# Nanobody mutations against a cell-cycle regulation histidine triad protein

The target is a cell-cycle regulation histidine triad protein. Its site comprises a helical face, neighbouring strands and bordering loops.

Target sequence: MQNNQCPFCTIKDYLFENKHAYAIYDRYPVTEGHILIIPKRHVADYFEATSTEQAALFELVHTARAFLNDTYSPDGFNIGMNCGEAAGQTIFHAHIHVIPRYNGDMENPRGGVRGVIPAKQSY

Starting nanobody (VHH) sequence: QLQLVESGGGLVQAGGSLRLSCTASGSSKPMGWFRQGPGKEREFVAVILYKSGDTYYVDSVKGRFTISRDNAKNTLYLQMNSLKSEDTAVYYCAAGPLGSRYGDTYWGKGTRVTVSS

In silico complex, binder last:
Amino acid sequence: MQNNQCPFCTIKDYLFENKHAYAIYDRYPVTEGHILIIPKRHVADYFEATSTEQAALFELVHTARAFLNDTYSPDGFNIGMNCGEAAGQTIFHAHIHVIPRYNGDMENPRGGVRGVIPAKQSY
Amino acid sequence: QLQLVESGGGLVQAGGSLRLSCTASGSSKPMGWFRQGPGKEREFVAVILYKSGDTYYVDSVKGRFTISRDNAKNTLYLQMNSLKSEDTAVYYCAAGPLGSRYGDTYWGKGTRVTVSS
């Protein structure tokens, strides 16, 4: 179901797509090449997507990694999604972040996604 | 800098075929085709990855268009079959990040395709 007030329901300029999902660059990139993978159907978070839609989303995660390797030659990736307000979701249309990482892009990257709670990133 | 030169556009009747070519001066980056119809925004058509050779298409052209790449000739192709009037557009070859808002995408000047009924 489309929602004309949702910013992810009205996007037409995709980088690439499959039957149930599409990819765009994030409007507010964390790093150069930061991609969002987004279901075409308006679903609030990943867990409301069907098994078929979830497979389509992760097919595009693989496509995004290959595309970014060709384009930017990153040294690594962080992949994640925010599900629910408590996890920082602000747009209630599911999206997966594919964030390419480059050696030197931060002083101390150890811990990776643990940094969602900054005091707990280091271990 | 990377230079991209398209060719192969023209006037064709609906149901017909055209093959677009894009000669690049050299690239190890993703390449693709975009198009801009009259009064419309530019839209993605197809992309081919350099390392894997994987191809991806907009739904409206799947089964009708085929993107391919000849690395020895540094040439990108778009074989367009079963053309429809809605395929009328200026077709652009692109290389690099391929996003219009972000990054150093290299664009050709475009080649016009007109599909008459």

The target's helical face carries T63, A66, F67, D70, T71 and Y72, the strands L15, F16, E17 and Y25, and the loops D13, K19, R27 and E32. Numbering is sequential along each chain and follows no antibody scheme.

All structures and binding changes are computational predictions, not measurements. Each candidate mutates the working design, the best binder so far, and is compared with it.

## 1. P30G+P97E

With P30G+P97E on the binder, predicted affinity falls sharply. Binder P30 originally rests against target F67, D70 and T71, while binder P97 contacts target Y25, T71 and Y72 and makes a backbone hydrogen bond to Y25. The candidate has no reliable placement, perhaps because removing two prolines loosens the binding loops.

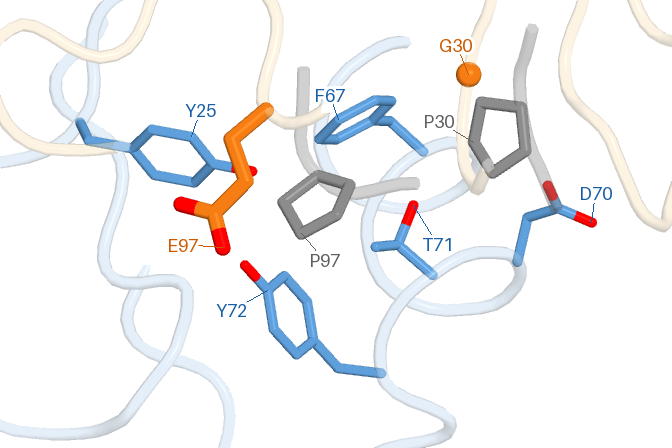
P30G+P97E near target Y25, F67, D70, T71 and Y72, with old side chains gray, new ones orange and target residues blue. The close-ups each come from a single predicted structure, whose polar contacts are dashed; the text goes by what most predictions agree on, which may be fewer bonds.

## 2. D54G

Provided D54G is present, the binder's hold is predicted to loosen greatly. Binder D54 has no consistent target contact, yet the candidate cannot be placed with confidence. The contacts do not explain this, though glycine may make the loop too flexible.

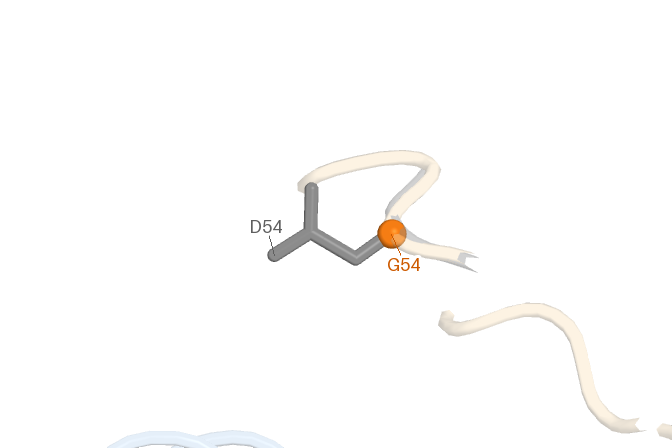
D54G overlaid on the working design's pose, with no target residue close enough to draw.

## 3. L49V

Introduced into the binder, L49V severely compromises predicted affinity. Binder L49 lies against target A66 and F67, and with valine the binding mode becomes uncertain. The shorter, β-branched side chain may fail to reach this hydrophobic patch.

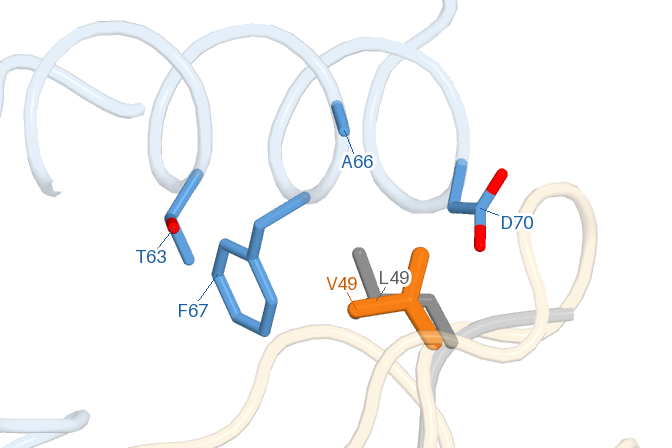
L49V overlaid on the working design's pose, beside target T63, A66, F67 and D70.

## 4. Y102D

With Y102D on the binder, predicted affinity increases. The tyrosine leans on target Y25, whereas the aspartate only grazes target Y72. Elsewhere, binder L49 gains contact with target D70 and binder K51 a hydrogen bond to target S73, although binder E43 approaches the similarly charged target E17. The benefit may therefore come indirectly, from a better fit along the helix. This candidate becomes the working design.

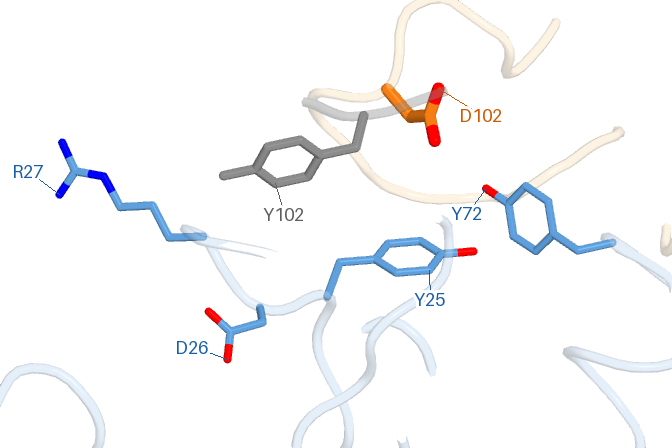
Y102D near target Y25, D26, R27 and Y72.

## 5. P30L+G99A

When P30L+G99A is present, the modelled hold weakens greatly. Binder P30 sits against target F67, D70 and T71, and binder G99 skims target L15 and Y25. No dependable pose emerges after mutation; either larger side chain could disturb the fit.

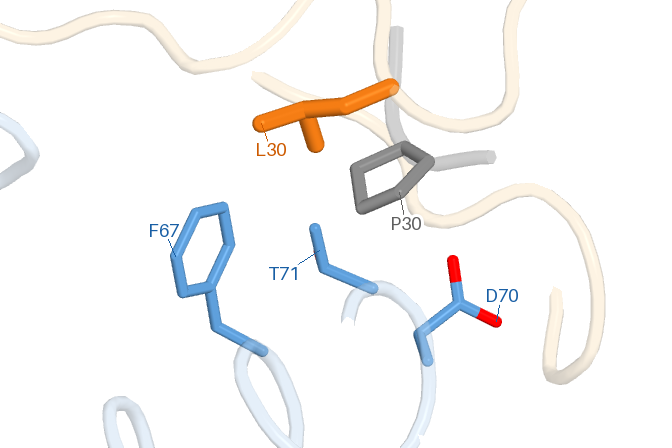
P30L beside target F67, D70 and T71.

## 6. K51Y+P97N

Introducing K51Y+P97N gives a much lower predicted affinity. Binder K51 hydrogen-bonds to target N69, D70 and S73, while binder P97 meets target Y25 and T71. The candidate's placement is uncertain, so loss of the lysine's bonds cannot be distinguished from loss of the proline's rigidity.

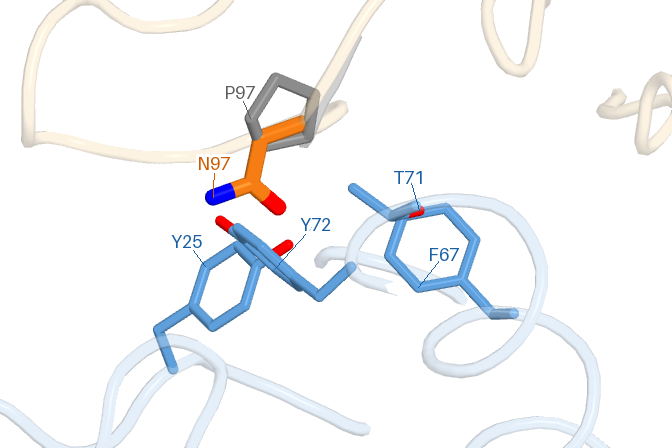
P97N overlaid on the working design's pose, near target Y25, F67, T71 and Y72.

## 7. P30Q+D102V

With P30Q+D102V on the binder, computed affinity drops steeply. No convincing complex is found. Binder D102 only brushes target Y72, so replacing binder P30 with a flexible, polar residue against the target helix is the likelier cause, though neither mutation is isolated here.

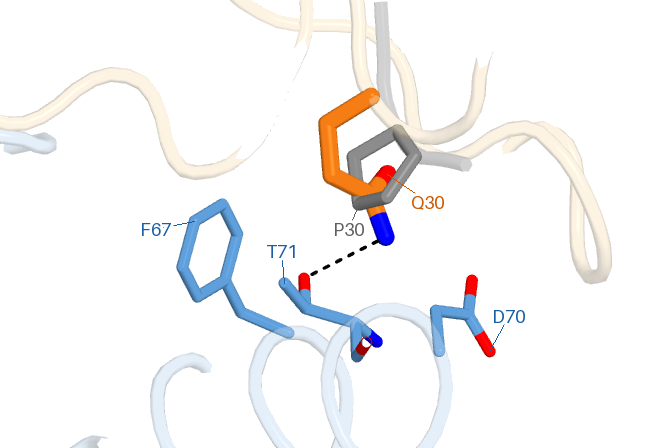
P30Q beside target F67, D70 and T71.

## 8. V47M+G103S

Provided V47M+G103S is present, the hold is expected to tighten. Binder V47 makes no lasting contact, but M47 reaches target F16 and F67, whose aromatic rings suit a long, pliable, nonpolar side chain. Binder position 103 has no regular partner before or after, and binder K29 loses its hydrogen bond to the target T71 backbone. Methionine plausibly explains the gain but is not tested alone. Both mutations are carried forward.

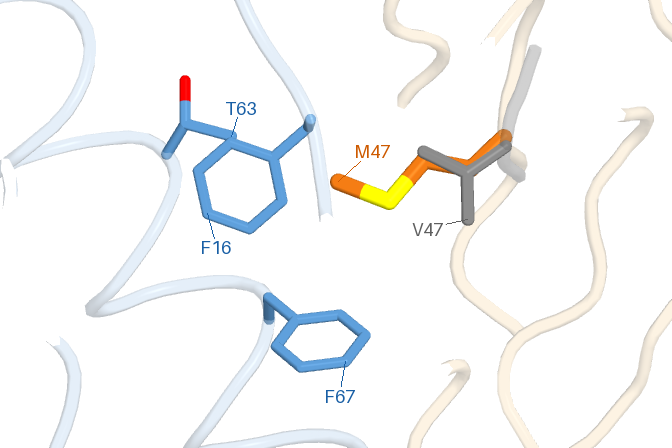
V47M near target F16, T63 and F67.

## 9. K51S+L98F

Introduced together, K51S+L98F lowers predicted affinity. Binder S51 keeps the backbone hydrogen bond to target D70 and adds another to that residue, but gives up the lysine's bonds to target N69 and S73. Binder F98 contacts target F67 as leucine does, while binder S100 loses its hydrogen bond to target D13. Either mutation could contribute.

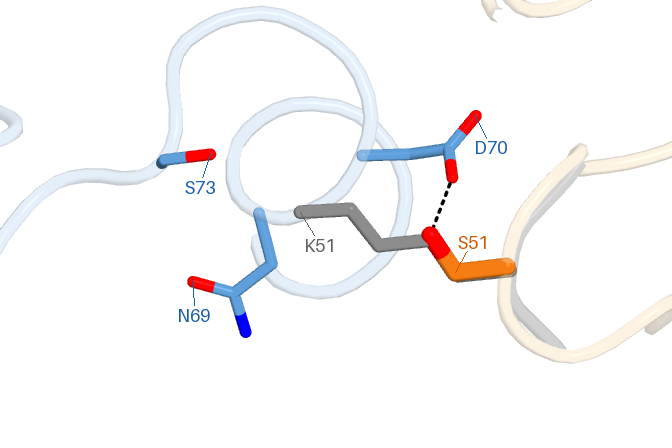
K51S beside target N69, D70 and S73.

## 10. K51T+D102K

With K51T+D102K on the binder, predicted affinity rises. Binder T51, like serine, trades the bonds to target N69 and S73 for a second bond to D70. Binder K102 replaces a glancing contact at target Y72 with packing against target Y25 and a salt bridge to target E32. Lysine's hydrocarbon stem and charged tip seem well suited to that pair, although each mutation's share is unknown. Both enter the working design.

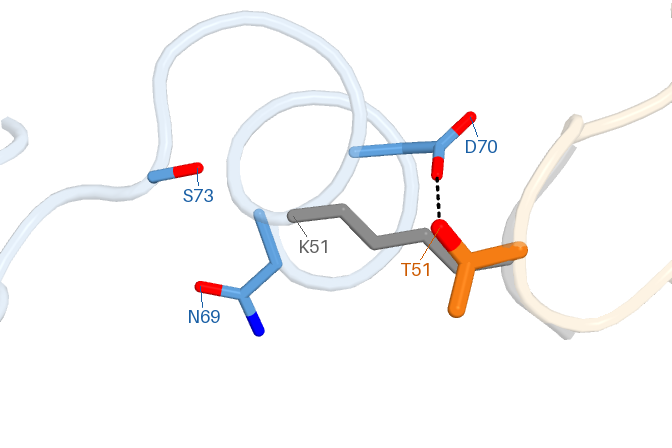
K51T beside target N69, D70 and S73.

## 11. G99F+R101Y

Once G99F+R101Y is present, the predicted hold loosens greatly. Binder F99 spreads over target D13, Y14, L15 and Y25, where glycine makes only faint contact. Binder Y101 finds no steady partner but removes a positive charge near target R27, and binder D59 gains contact with target N18. These apparently helpful changes do not explain the loss; phenylalanine may strain a loop shape that glycine permits.

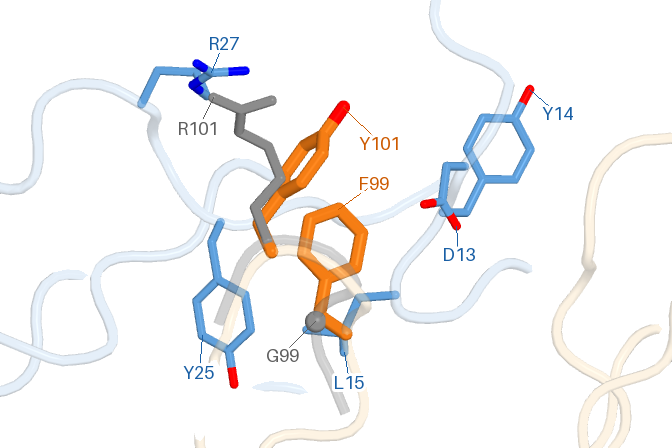
G99F+R101Y near target D13, Y14, L15, Y25 and R27.

## 12. P30Q+R101D

Introducing P30Q+R101D strongly compromises computed affinity. Aspartate could in principle relieve the repulsion between binder R101 and target R27, but the candidate has no trustworthy pose. Suspicion again falls on removing binder P30 from the target helix.

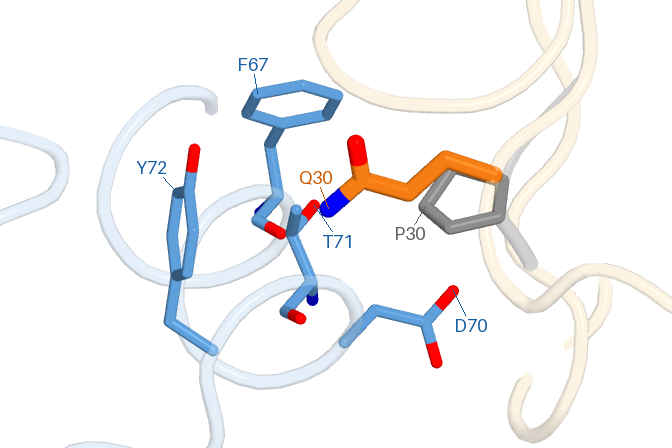
P30Q overlaid on the working design's pose, beside target F67, D70, T71 and Y72.

## 13. Y50K+T51N

With Y50K+T51N on the binder, predicted affinity roughly matches that of the working design, which is retained. Binder position 50 bonds to target D70 through its backbone, which lysine preserves. Binder N51 reproduces both of threonine's hydrogen bonds to the same aspartate.

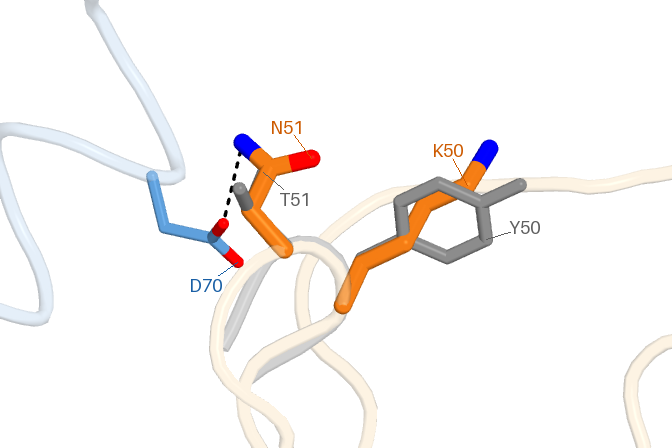
Y50K+T51N beside target D70.

## 14. Y50L

Provided Y50L is present, the modelled hold stays about the same. The backbone bond to target D70 persists, and binder K29 gains contact with that residue. The side chain at binder position 50 appears to matter little, and the working design keeps tyrosine.

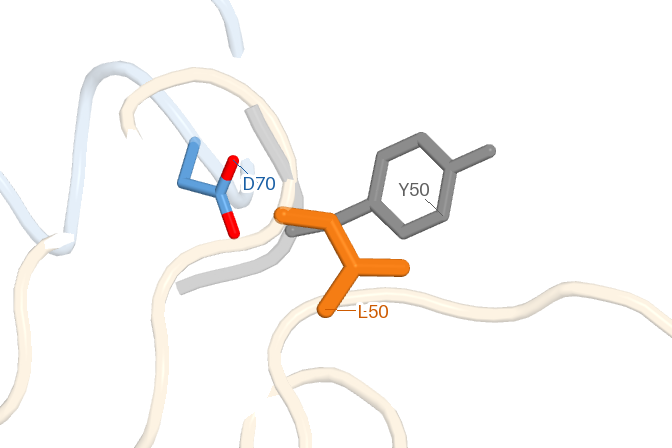
Y50L beside target D70.

## 15. M47V+S100P

Introduced into the binder, M47V+S100P gives a far weaker predicted affinity. Reverting binder M47 removes its contacts with target F16 and F67. Binder P100 still touches target D13 but lacks serine's hydrogen bond, as proline has no donor. Both losses may count.

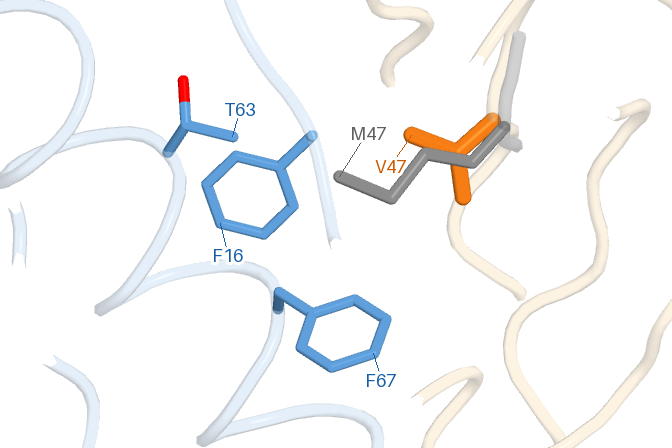
M47V near target F16, T63 and F67.

## 16. L98F

With L98F alone on the binder, predicted affinity decreases greatly. Both side chains contact target F67, but the bond from binder S100 to target D13 disappears, as in candidate 9. Binder R101 shifts from target R27 to Y25, binder D104 nears the like-charged target E32, and binder D59 leaves target K19. The bulkier ring probably displaces the surrounding loop.

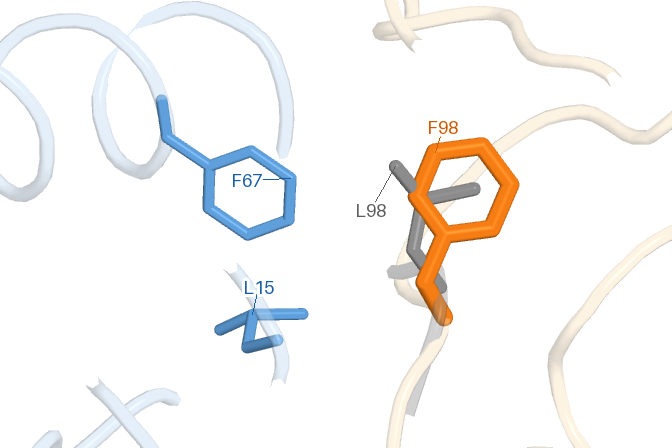
L98F beside target L15 and F67.

## 17. P30Q

When P30Q is the only mutation, the hold is predicted to weaken greatly. Binder Q30 retains contact with target F67 but loses proline's contacts with target D70 and T71. Binder R101 no longer lies near target R27, which does not compensate. The compact proline ring appears important for fitting the helix.

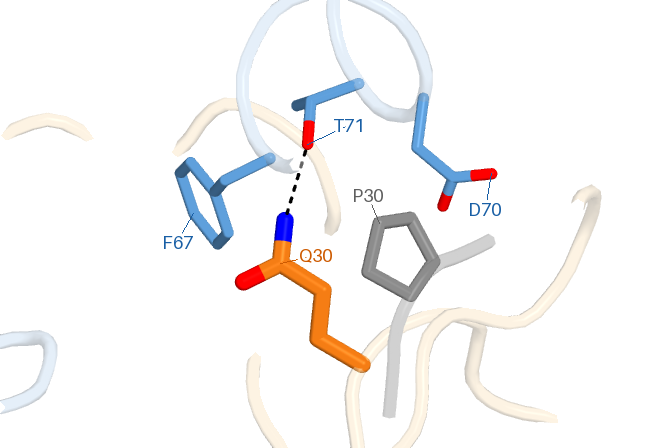
P30Q beside target F67, D70 and T71.

## 18. P30Y+Y50F

Introducing P30Y+Y50F sharply reduces predicted affinity. The candidate cannot be positioned reliably. Binder position 50 has kept its backbone bond to target D70 through other substitutions, so a bulky tyrosine replacing binder P30 against the helix is the more probable cause.

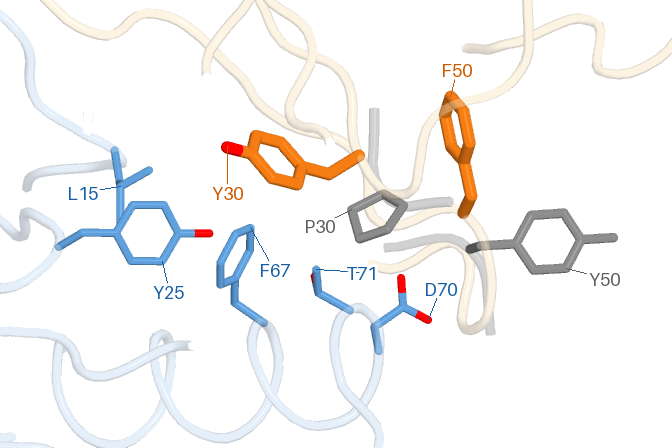
P30Y+Y50F near target L15, Y25, F67, D70 and T71.

## The final design

Candidate 10 is the best overall, carrying V47M+K51T+Y102K+G103S relative to the start. Its interface is modelled with confidence, and its predicted binding is far better than that of the starting nanobody.

Final sequence: QLQLVESGGGLVQAGGSLRLSCTASGSSKPMGWFRQGPGKEREFVAMILYTSGDTYYVDSVKGRFTISRDNAKNTLYLQMNSLKSEDTAVYYCAAGPLGSRKSDTYWGKGTRVTVSS

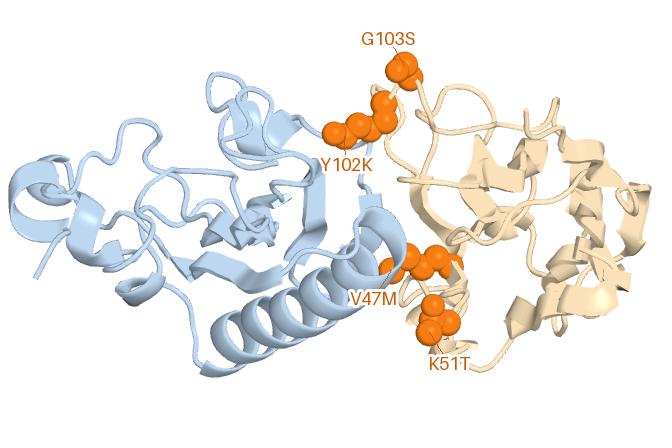
The final complex, with the target pale blue, the binder pale orange and side chains that differ from the start as orange spheres.

## What the target wants from a binder

The predictions favor closely fitted nonpolar side chains around target F67: proline at binder position 30, leucines at 49 and 98, and probably methionine at 47, which also reaches target F16. Binder F44, Y56 and V58 extend this surface but remain untested.

At the edges, target D70 takes backbone hydrogen bonds from binder positions 50 and 51. The former tolerates varied side chains, while threonine or asparagine suits the latter. The favored design also pairs binder P97 with target Y25, binder S100 with target D13, and binder K102 with target Y25 and E32, although these choices are tested only alongside other mutations.

The predictions argue against replacing binder P30, shortening L49 to valine, enlarging L98 to phenylalanine or turning D54 into glycine. Less certainly, they also disfavor replacing binder P97 or S100 and adding bulk at G99, even when that bulk creates new contacts.